# Tuning a nanobody against an Activator of Hsp90 ATPase 1 family protein

A tyrosine at the very end of the chain marks this site on the target, an Activator of Hsp90 ATPase 1 family protein. It caps a proline-rich tail, and shares the site with a helix and several strands.

Target sequence: MAQEPVFQYTHVEAGLVENVVLRPTESSETYPSGWKYTLHLGTLEDLTLVRFDNAHEDTKGHEHHTAAGDVDDVTFPGMEELLVDFWASADEYWEAVGGDPPRPY

Starting nanobody (VHH): EVQLVESGGGVVQPGGSLRLSCAASGFTFSYYAMSWVRQAPGKGPEWVSSIMNFFSRILYADSVKGRFTISRDNSKNTLYLQMNSLRPEDTALYYCARDLWIMTGGGPHHRFDHSSQGTLVTVSS

In silico complex, binder last:
């Protein structure tokens, strides 16, 4: 059973929505990484700009979704590096709209 | 069966030092932020310090900055608090807690889902 998030936030600004949820799991067949996560930047009109998730880690691994609609299987680099990678990608969009999302780390 | 067991409390003179330890079991220690909390006689709980699960981030209450040092050893599943330059107002029951950092609407806040029973620290002449 997935634990409560150890970190989560949603930030809405300038037509963009950033949502991050990190849940520790026991190491298991479903989540070999030990994490269930969603890292998402999109628009208020439900367009995904950047998303990393592992909703089906045991069968589909770690997914990276882009604005072009690509769905790539990526190697999990660890939760810290994944957060850094997501924030770097999302910041290109935030800079374009002049937004300043909260990042507690 | 999450378990947190602390030790190291005792009686010390003002200006003295103590080191508290908190042994964790029943969960993957490195995945969680950990905190020290204290409760002085007749008062409510006061957050003292946290050490995060990511980016080596450490936070202290203003009342203990420069005097207390939090640390963790993930290979030993152990949390520590080094308390230096102790003052009578540091007298309290000290306990460790597993901390779920949740950012909701108003910013980050602590959520302690499991706590130890506590060890008494008495600072008196």
């Amino acid at each position: 059973m997935a634990q409560e998030p150890v970190f989560q936030y949603t930030h809405v600004e300038a037509g963009l929505v950033e949502n991050v949820v990190l849940r520790p799991t026991e190491s298991s067949e479903t989540y070999p990484s030990g994490w269930k996560y969603t890292l998402h930047l999109g628009t208020l009109e439900d367009l995904t700009l950047v998303r990393f998730d592992n909703a089906h880690e045991d069968t589909k691994g770690h997914e990276h979704h882009t604005a072009a609609g690509d769905v790539d299987d990526v190697t999990f680099p660890g939760m810290e590096e994944l957060l850094v990678d997501f924030w770097a990608s999302a910041d290109e969009y935030w800079e374009a709209v002049g937004g300043d999302p909260p990042r507690p780390y | 069966e999450v378990q947190l067991v602390e030790s190291g409390g005792g009686v010390v003179q003002p200006g003295g030092s103590l080191r508290l330890s908190c042994a964790a079991s029943g969960f993957t220690f490195s995945y969680y932020a950990m905190s020290w909390v204290r409760q002085a006689p007749g008062k409510g709980p006061e957050w003292v310090s946290s050490i995060m699960n990511f980016f080596s981030r450490i936070l202290y209450a203003d009342s203990v900055k420069g005097r207390f040092t939090i640390s963790r050893d993930n290979s030993k599943n152990t949390l520590y608090l080094q308390m230096n330059s102790l003052r009578p107002e540091d007298t309290a029951l000290y306990y460790c807690a597993r901390d779920l950092w949740i950012m909701t609407g108003g910013g980050p806040h602590h959520r302690f889902d499991h706590s130890s029973q506590g060890t008494l620290v008495t600072v008196s002449s």

Residues are numbered sequentially along each chain, not by an antibody scheme. All structures and outcomes here come from computational prediction, with nothing measured. Each step edits the best design so far, called the incumbent, within its binding loops CDR1, CDR2 and CDR3.

## 1. L100I and R111Y

In the binder's CDR3, L100 rests against target E4 and V6, and R111 forms a salt bridge with that same glutamate. What happens with L100I and R111Y together?

Predicted affinity is lower, and the starting design remains the incumbent. The variant cannot be placed reliably on the target, so its contacts are unknown. Tyrosine lacks the charge for a salt bridge, and isoleucine branches closer to the backbone than leucine. Either could be responsible.

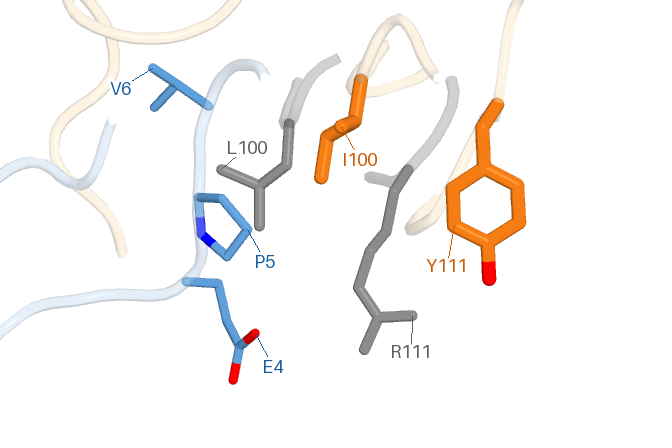
L100I and R111Y beside target E4, P5 and V6, with old side chains gray, new ones orange and target residues blue. These views use one predicted model apiece and draw its polar contacts as dashes; the discussion ignores those that don't recur across predictions.

## 2. R57K

Binder R57, in CDR2, donates a hydrogen bond to the backbone of target P104. How does the charge-preserving edit R57K fare?

The prediction is essentially level, so the edit is not kept. K57 makes the same hydrogen bond and also leans on target Y105. One long, flexible donor apparently stands in for the other.

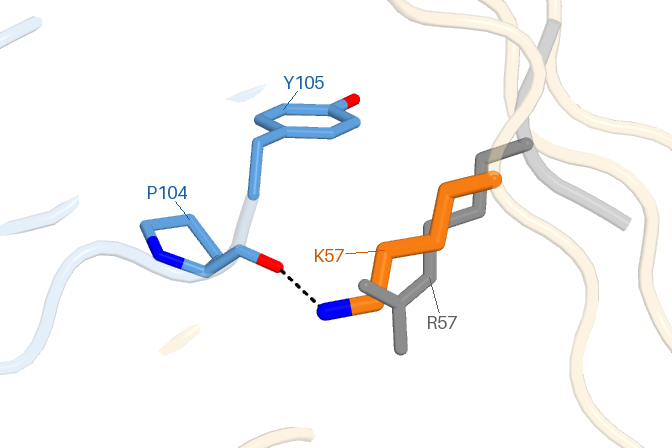
R57K next to target P104 and Y105.

## 3. L100Y and R111H

L100Y enlarges the binder leucine lying on target E4 and V6, while R111H replaces the arginine paired with E4. Do rings suit these positions?

This design is predicted to bind worse and is set aside. No dependable bound arrangement emerges. Histidine is shorter than arginine and mostly uncharged, and tyrosine may crowd the leucine's space, but the two effects cannot be separated.

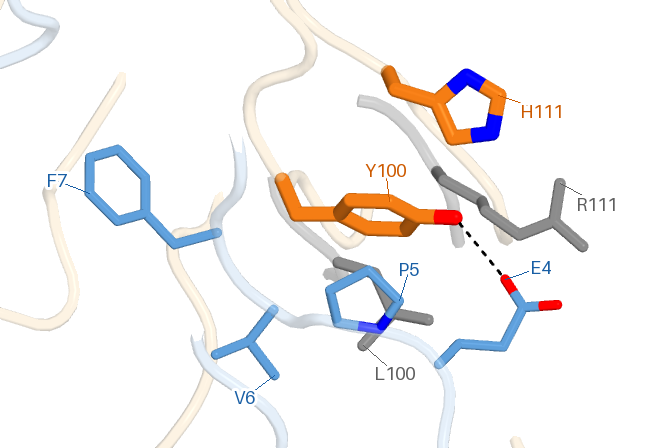
L100Y and R111H near target E4, P5, V6 and F7.

## 4. F55Y

Binder F55 in CDR2 nestles against E80, L83, V84 and W87 of the target helix and against the terminal Y105. Its backbone also hydrogen-bonds to E80. What does the added hydroxyl of F55Y do?

Predicted affinity is far lower, and phenylalanine stays. The modelled complex is too uncertain to show new contacts. The likely trouble is that this largely nonpolar pocket offers a hydroxyl neither room nor a partner to replace the water it gives up.

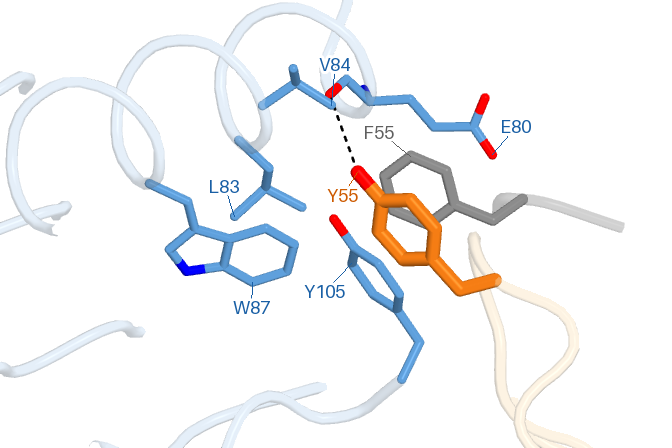
F55Y among target E80, L83, V84, W87 and Y105.

## 5. R57V

R57V removes both the charge of binder R57 and the group that bonds to the backbone of target P104. Can a small hydrophobic residue serve here?

The variant is predicted to bind about as well as the incumbent, which stays. V57 gives up the hydrogen bond and touches target Y105. With arginine, lysine and valine performing alike, that bond appears dispensable.

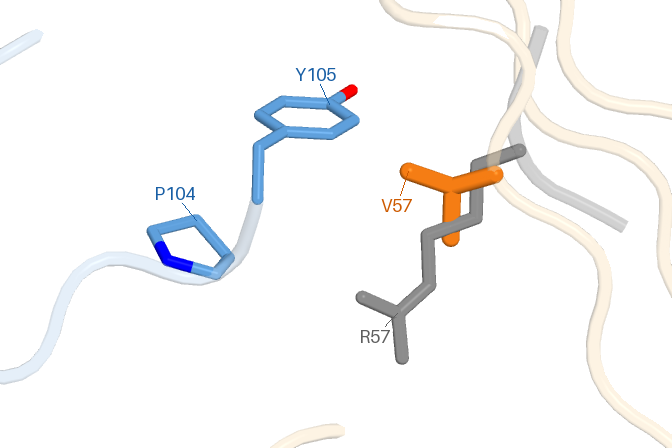
R57V alongside target P104 and Y105.

## 6. F54V

The ring of binder F54, in CDR2, sits among target L22, W35, M79, E80 and Y105. F54V keeps the position hydrophobic but makes it smaller. How does the design respond?

It comes out far behind in the prediction and is dropped. The nanobody no longer has a well-defined placement. Valine is probably too short to span the space between the target's strands and helix, so hydrophobicity alone seems insufficient.

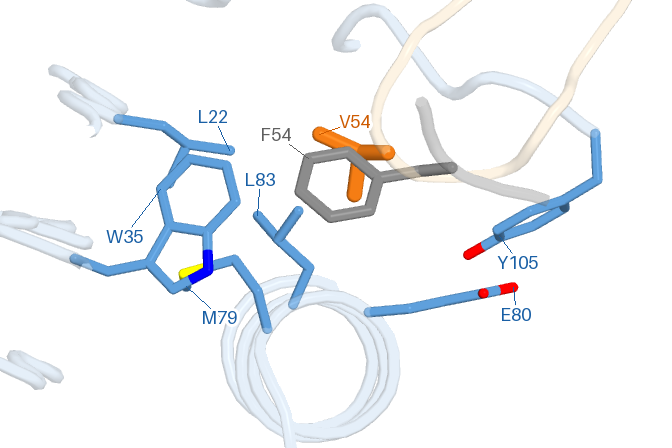
F54V surrounded by target L22, W35, M79, E80, L83 and Y105.

## 7. Y32M and N53R

Binder Y32 in CDR1 contacts target V6 and P24, and binder N53 in CDR2 hydrogen-bonds to target Y105. What follows from the more flexible side chains of Y32M and N53R?

The pair is predicted to bind much worse, and neither edit is retained. There is no trustworthy complex to inspect. Arginine may be too long to reproduce asparagine's bond, or methionine may replace a flat ring poorly, and the loss could come from both.

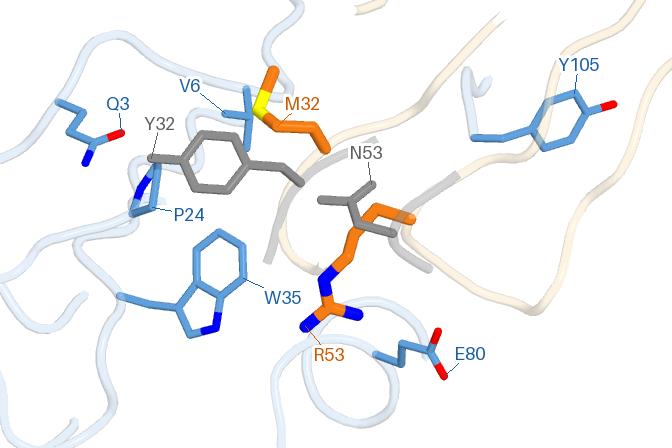
Y32M and N53R with target Q3, V6, P24, W35, E80 and Y105.

## 8. G105N

The binder's own residue 105 belongs to a run of glycines in CDR3 and has no lasting contact with the target. Does G105N make a difference?

Predicted affinity is higher, and this design becomes the incumbent. N105 makes no persistent contact either, so the contacts do not explain the gain. One possibility is that replacing glycine limits the loop's flexibility and lowers the cost of ordering it.

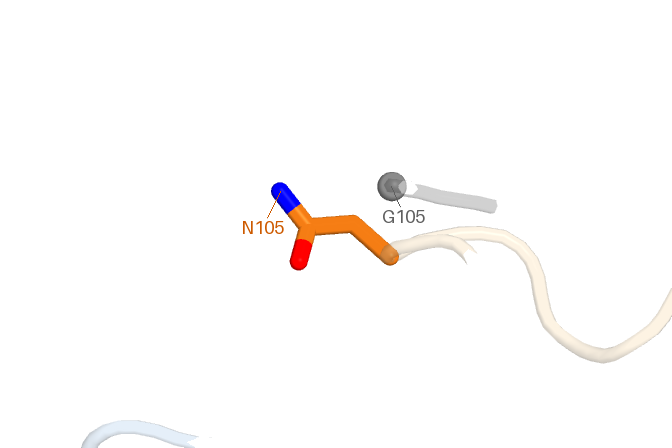
G105N in the binder, with no target residue close enough to be drawn.

## 9. R57K and W101V

In the incumbent, R57 bonds to the backbone of target P104 and touches target Y105, while W101 in CDR3 lies on target F7. What comes of combining R57K with W101V?

The combination comes out ahead in the prediction, and both edits carry forward. K57 keeps the Y105 contact without the hydrogen bond. V101 only grazes target V6, F7 and Q8, but binder M103 now reaches F7. Removing the bulky tryptophan may let the loop settle along this strand. R57K was neutral in step 2, which points toward W101V, although that edit is not tested alone.

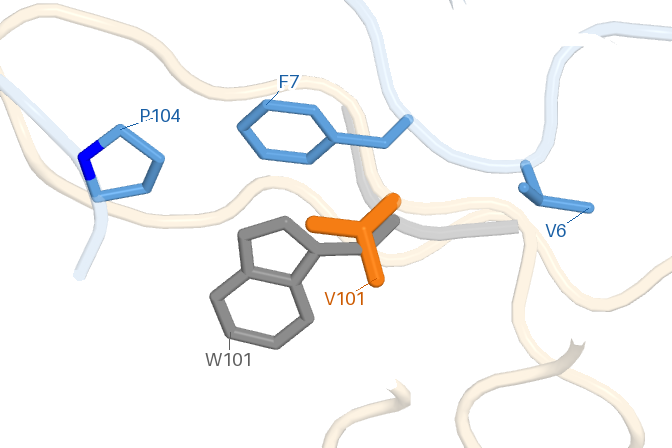
W101V near target V6, F7 and P104.

## 10. T28Y

Binder T28, in CDR1, does not consistently touch the target. What does the longer reach of T28Y bring?

Predicted affinity is about the same, so threonine stays. Y28 does reach target E26, but a contact on the exposed rim probably buries too little surface to matter.

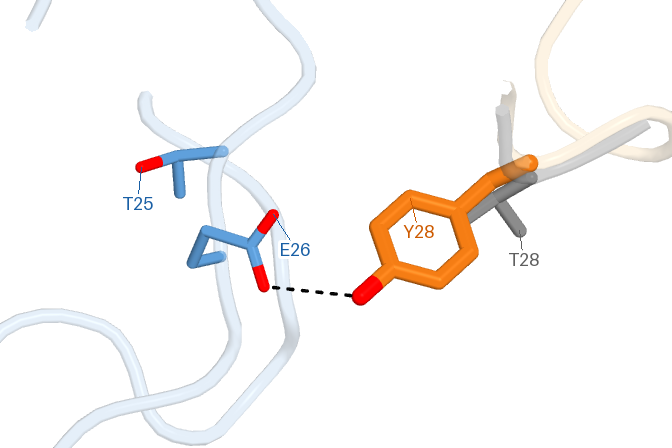
T28Y beside target T25 and E26.

## 11. Y31F and Y32I

In CDR1, binder Y31 lies against target P24 and W35, and binder Y32 against target V6 and P24. Y31F and Y32I make both positions more hydrophobic. What is the result?

The variant is predicted to bind worse, and the incumbent holds. F31 touches target G34 and W35, I32 touches V6, and neither reaches P24. Losing the ring at 32 or the polar groups at either position may be the cost, but the paired edits leave this open.

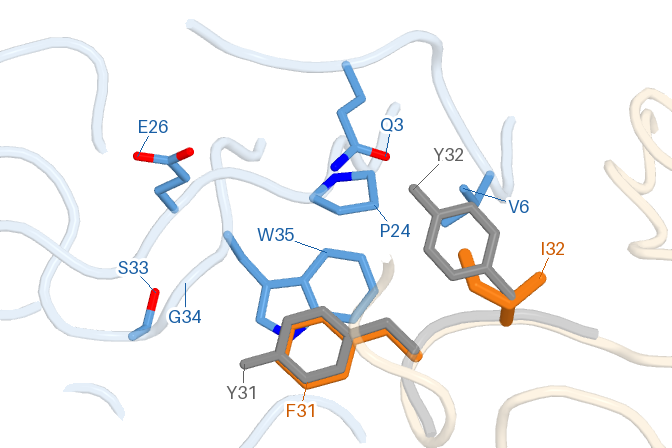
Y31F and Y32I with target V6, P24, G34, W35 and nearby residues.

## 12. Y31D

Y31D exchanges the binder ring that rests on target P24 and W35 for a short, negatively charged side chain. Which way does the prediction move?

The design is predicted to bind better and takes over as incumbent. D31 touches only W35, and the interface shifts elsewhere. Binder V101 now rests on target F7, binder M103 gains a backbone hydrogen bond with target T10, and binder N105 meets target H11. Meanwhile binder Y32, K57 and I102 lose contact with target P24, Y105 and Q8, respectively. A smaller residue at 31 may allow a slight repositioning that improves CDR3's fit along the target strand.

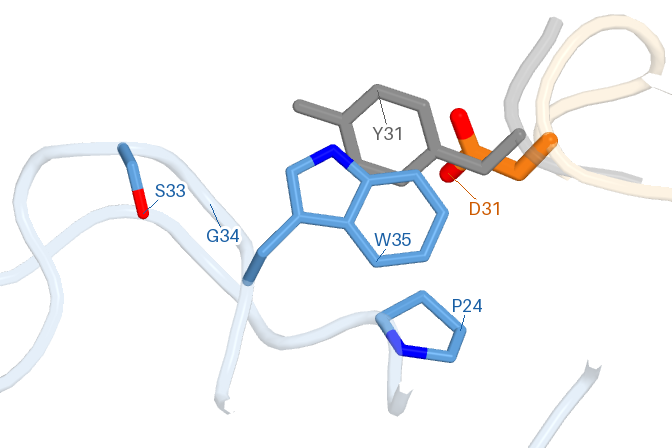
Y31D near target P24, S33, G34 and W35.

## 13. V101F

Binder V101 now pairs backbone to backbone with target V6 and Q8, with its side chain on F7. How does V101F, which returns an aromatic ring to this position, compare?

Predicted affinity is higher, and the edit is kept. F101 preserves the backbone bonds and the F7 contact while extending to target P104. Binder M52 also meets F7, and binder K57 and I102 regain target Y105 and Q8. Phenylalanine plausibly fills the space between strand and tail better than valine, without tryptophan's bulk. Tryptophan was only present before Y31D, however, so the rings are not directly compared.

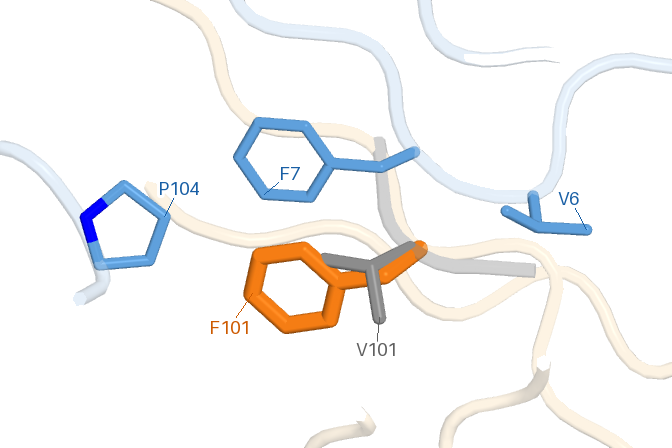
V101F with target V6, F7 and P104.

## 14. L100H

Binder L100 still sits against target E4 and V6. What happens when L100H puts a polar ring there, with binder R111 left intact?

The variant falls far behind in the prediction, and leucine stays. H100 hydrogen-bonds to the backbone of target P5 and still touches V6, but loses E4, while binder N105 parts from target H11. The new bond apparently cannot repay the loss of leucine's nonpolar fit. This isolated edit shows that position 100 matters in the prediction, which steps 1 and 3 could not establish.

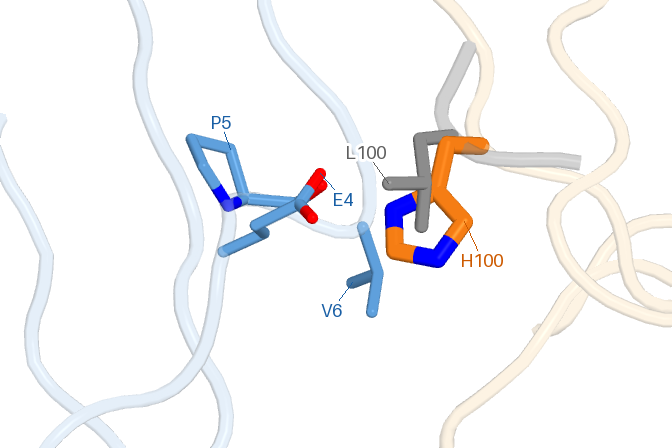
L100H beside target E4, P5 and V6.

## 15. F55K

Binder F55 contacts the acidic target E80 as well as L83, V84, W87 and Y105. How does the positive charge of F55K suit these surroundings?

The design is predicted to bind far worse and is discarded. K55 retains only a contact with E80, without the backbone hydrogen bond, and binder F54 picks up target L83. Together with F55Y, this suggests that the pocket needs a wholly nonpolar side chain despite the acid at its edge.

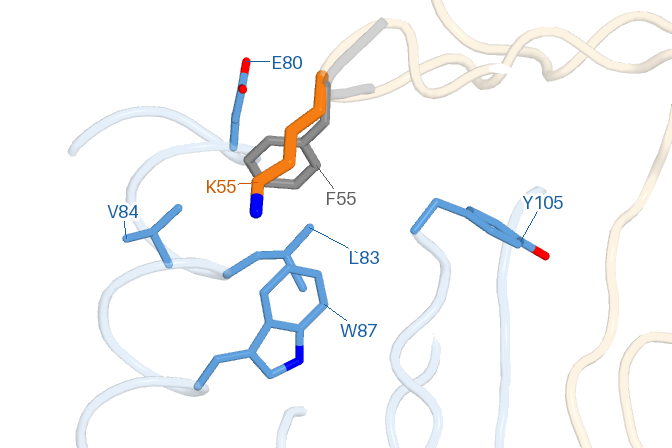
F55K among target E80, L83, V84, W87 and Y105.

## 16. N53P

Binder N53 hydrogen-bonds to target Y105 and directly precedes the phenylalanines of CDR2. What is the effect of stiffening the loop with N53P?

Predicted affinity is lower, so asparagine remains. P53 has no stable contact with the target. The missing hydrogen bond is the simplest explanation and is consistent with step 7, though proline may also strain the loop.

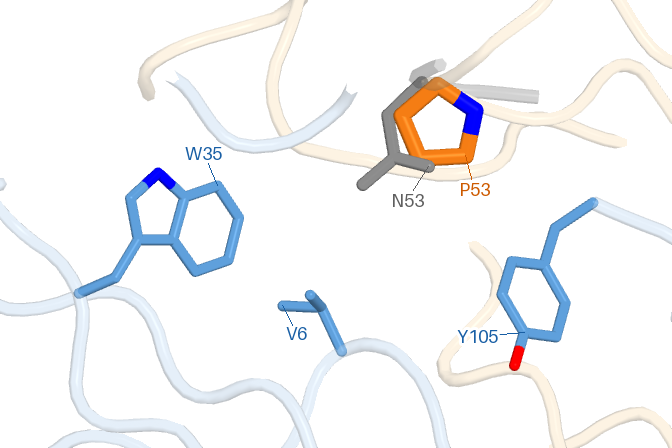
N53P near target V6, W35 and Y105.

## 17. D99S

Binder D99, at the base of CDR3, only brushes target V6. What does the smaller, neutral side chain of D99S change?

Predicted affinity is much lower, and the incumbent stands. S99 makes no regular target contact. Binder M52 loses target F7, binder I102 loses target Q8, and binder M103 loses its backbone bond with target T10, although binder Y32 regains target P24. These scattered changes suggest that aspartate supports the shape of CDR3 from within the nanobody.

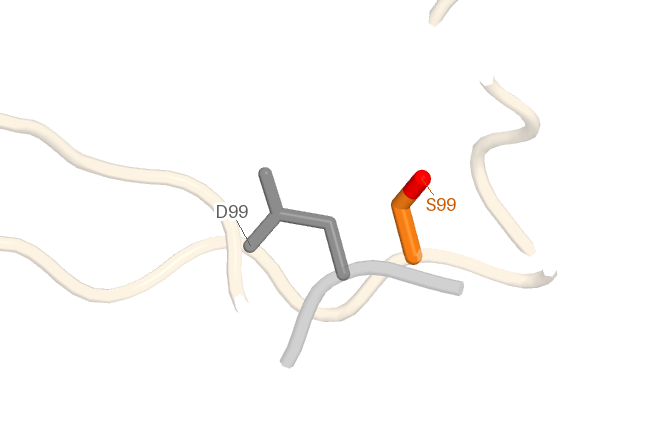
D99S in the binder, with no target residue near enough to appear.

## The resulting design

The best design is the one from step 13, which differs from the start by Y31D, R57K, W101F and G105N. It is predicted to bind far better than the starting nanobody, and its interface is modelled with confidence.

Final sequence: EVQLVESGGGVVQPGGSLRLSCAASGFTFSDYAMSWVRQAPGKGPEWVSSIMNFFSKILYADSVKGRFTISRDNSKNTLYLQMNSLRPEDTALYYCARDLFIMTNGGPHHRFDHSSQGTLVTVSS

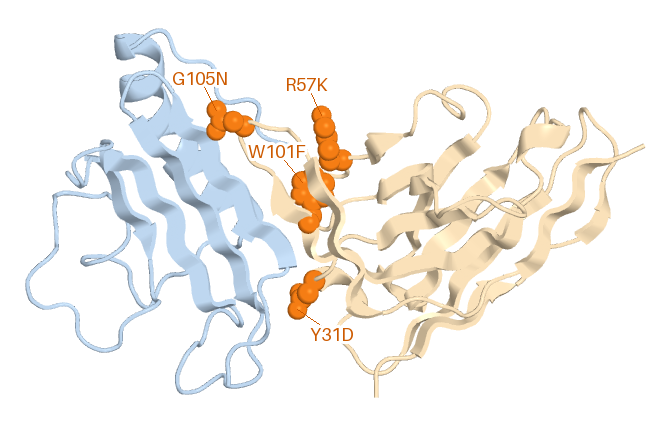
The whole final complex, with the target pale blue, the binder pale orange and side chains that differ from the start as orange spheres.

## What this target wants from a binder

The predictions favor phenylalanines at binder positions 54 and 55, the first against target L22, W35 and M79, the second against L83, V84 and W87. Both touch the target's terminal Y105, which also takes a hydrogen bond from the short, polar binder N53.

They also favor a CDR3 that pairs with the target strand, with the backbones of binder F101 and M103 bonding along target V6, Q8 and T10 while their hydrophobic side chains reach the tail's prolines. Leucine is preferred at binder position 100 and aspartate at 99. Binder R111 is worth keeping opposite target E4, although its salt bridge is never tested alone.

Around this core, the predictions prefer aspartate to tyrosine at binder position 31 and asparagine to glycine at 105. In the final model, binder N105 touches target H11 and bonds to the backbone of V12, while the retained binder Y32 bonds to target Q3. Binder positions 28 and 57 tolerate the replacements tried.

The edits to avoid, by these predictions, are shrinking binder residue 54, adding polarity at 55 or 100, placing proline at 53, and trading away D99 because it hardly meets the target.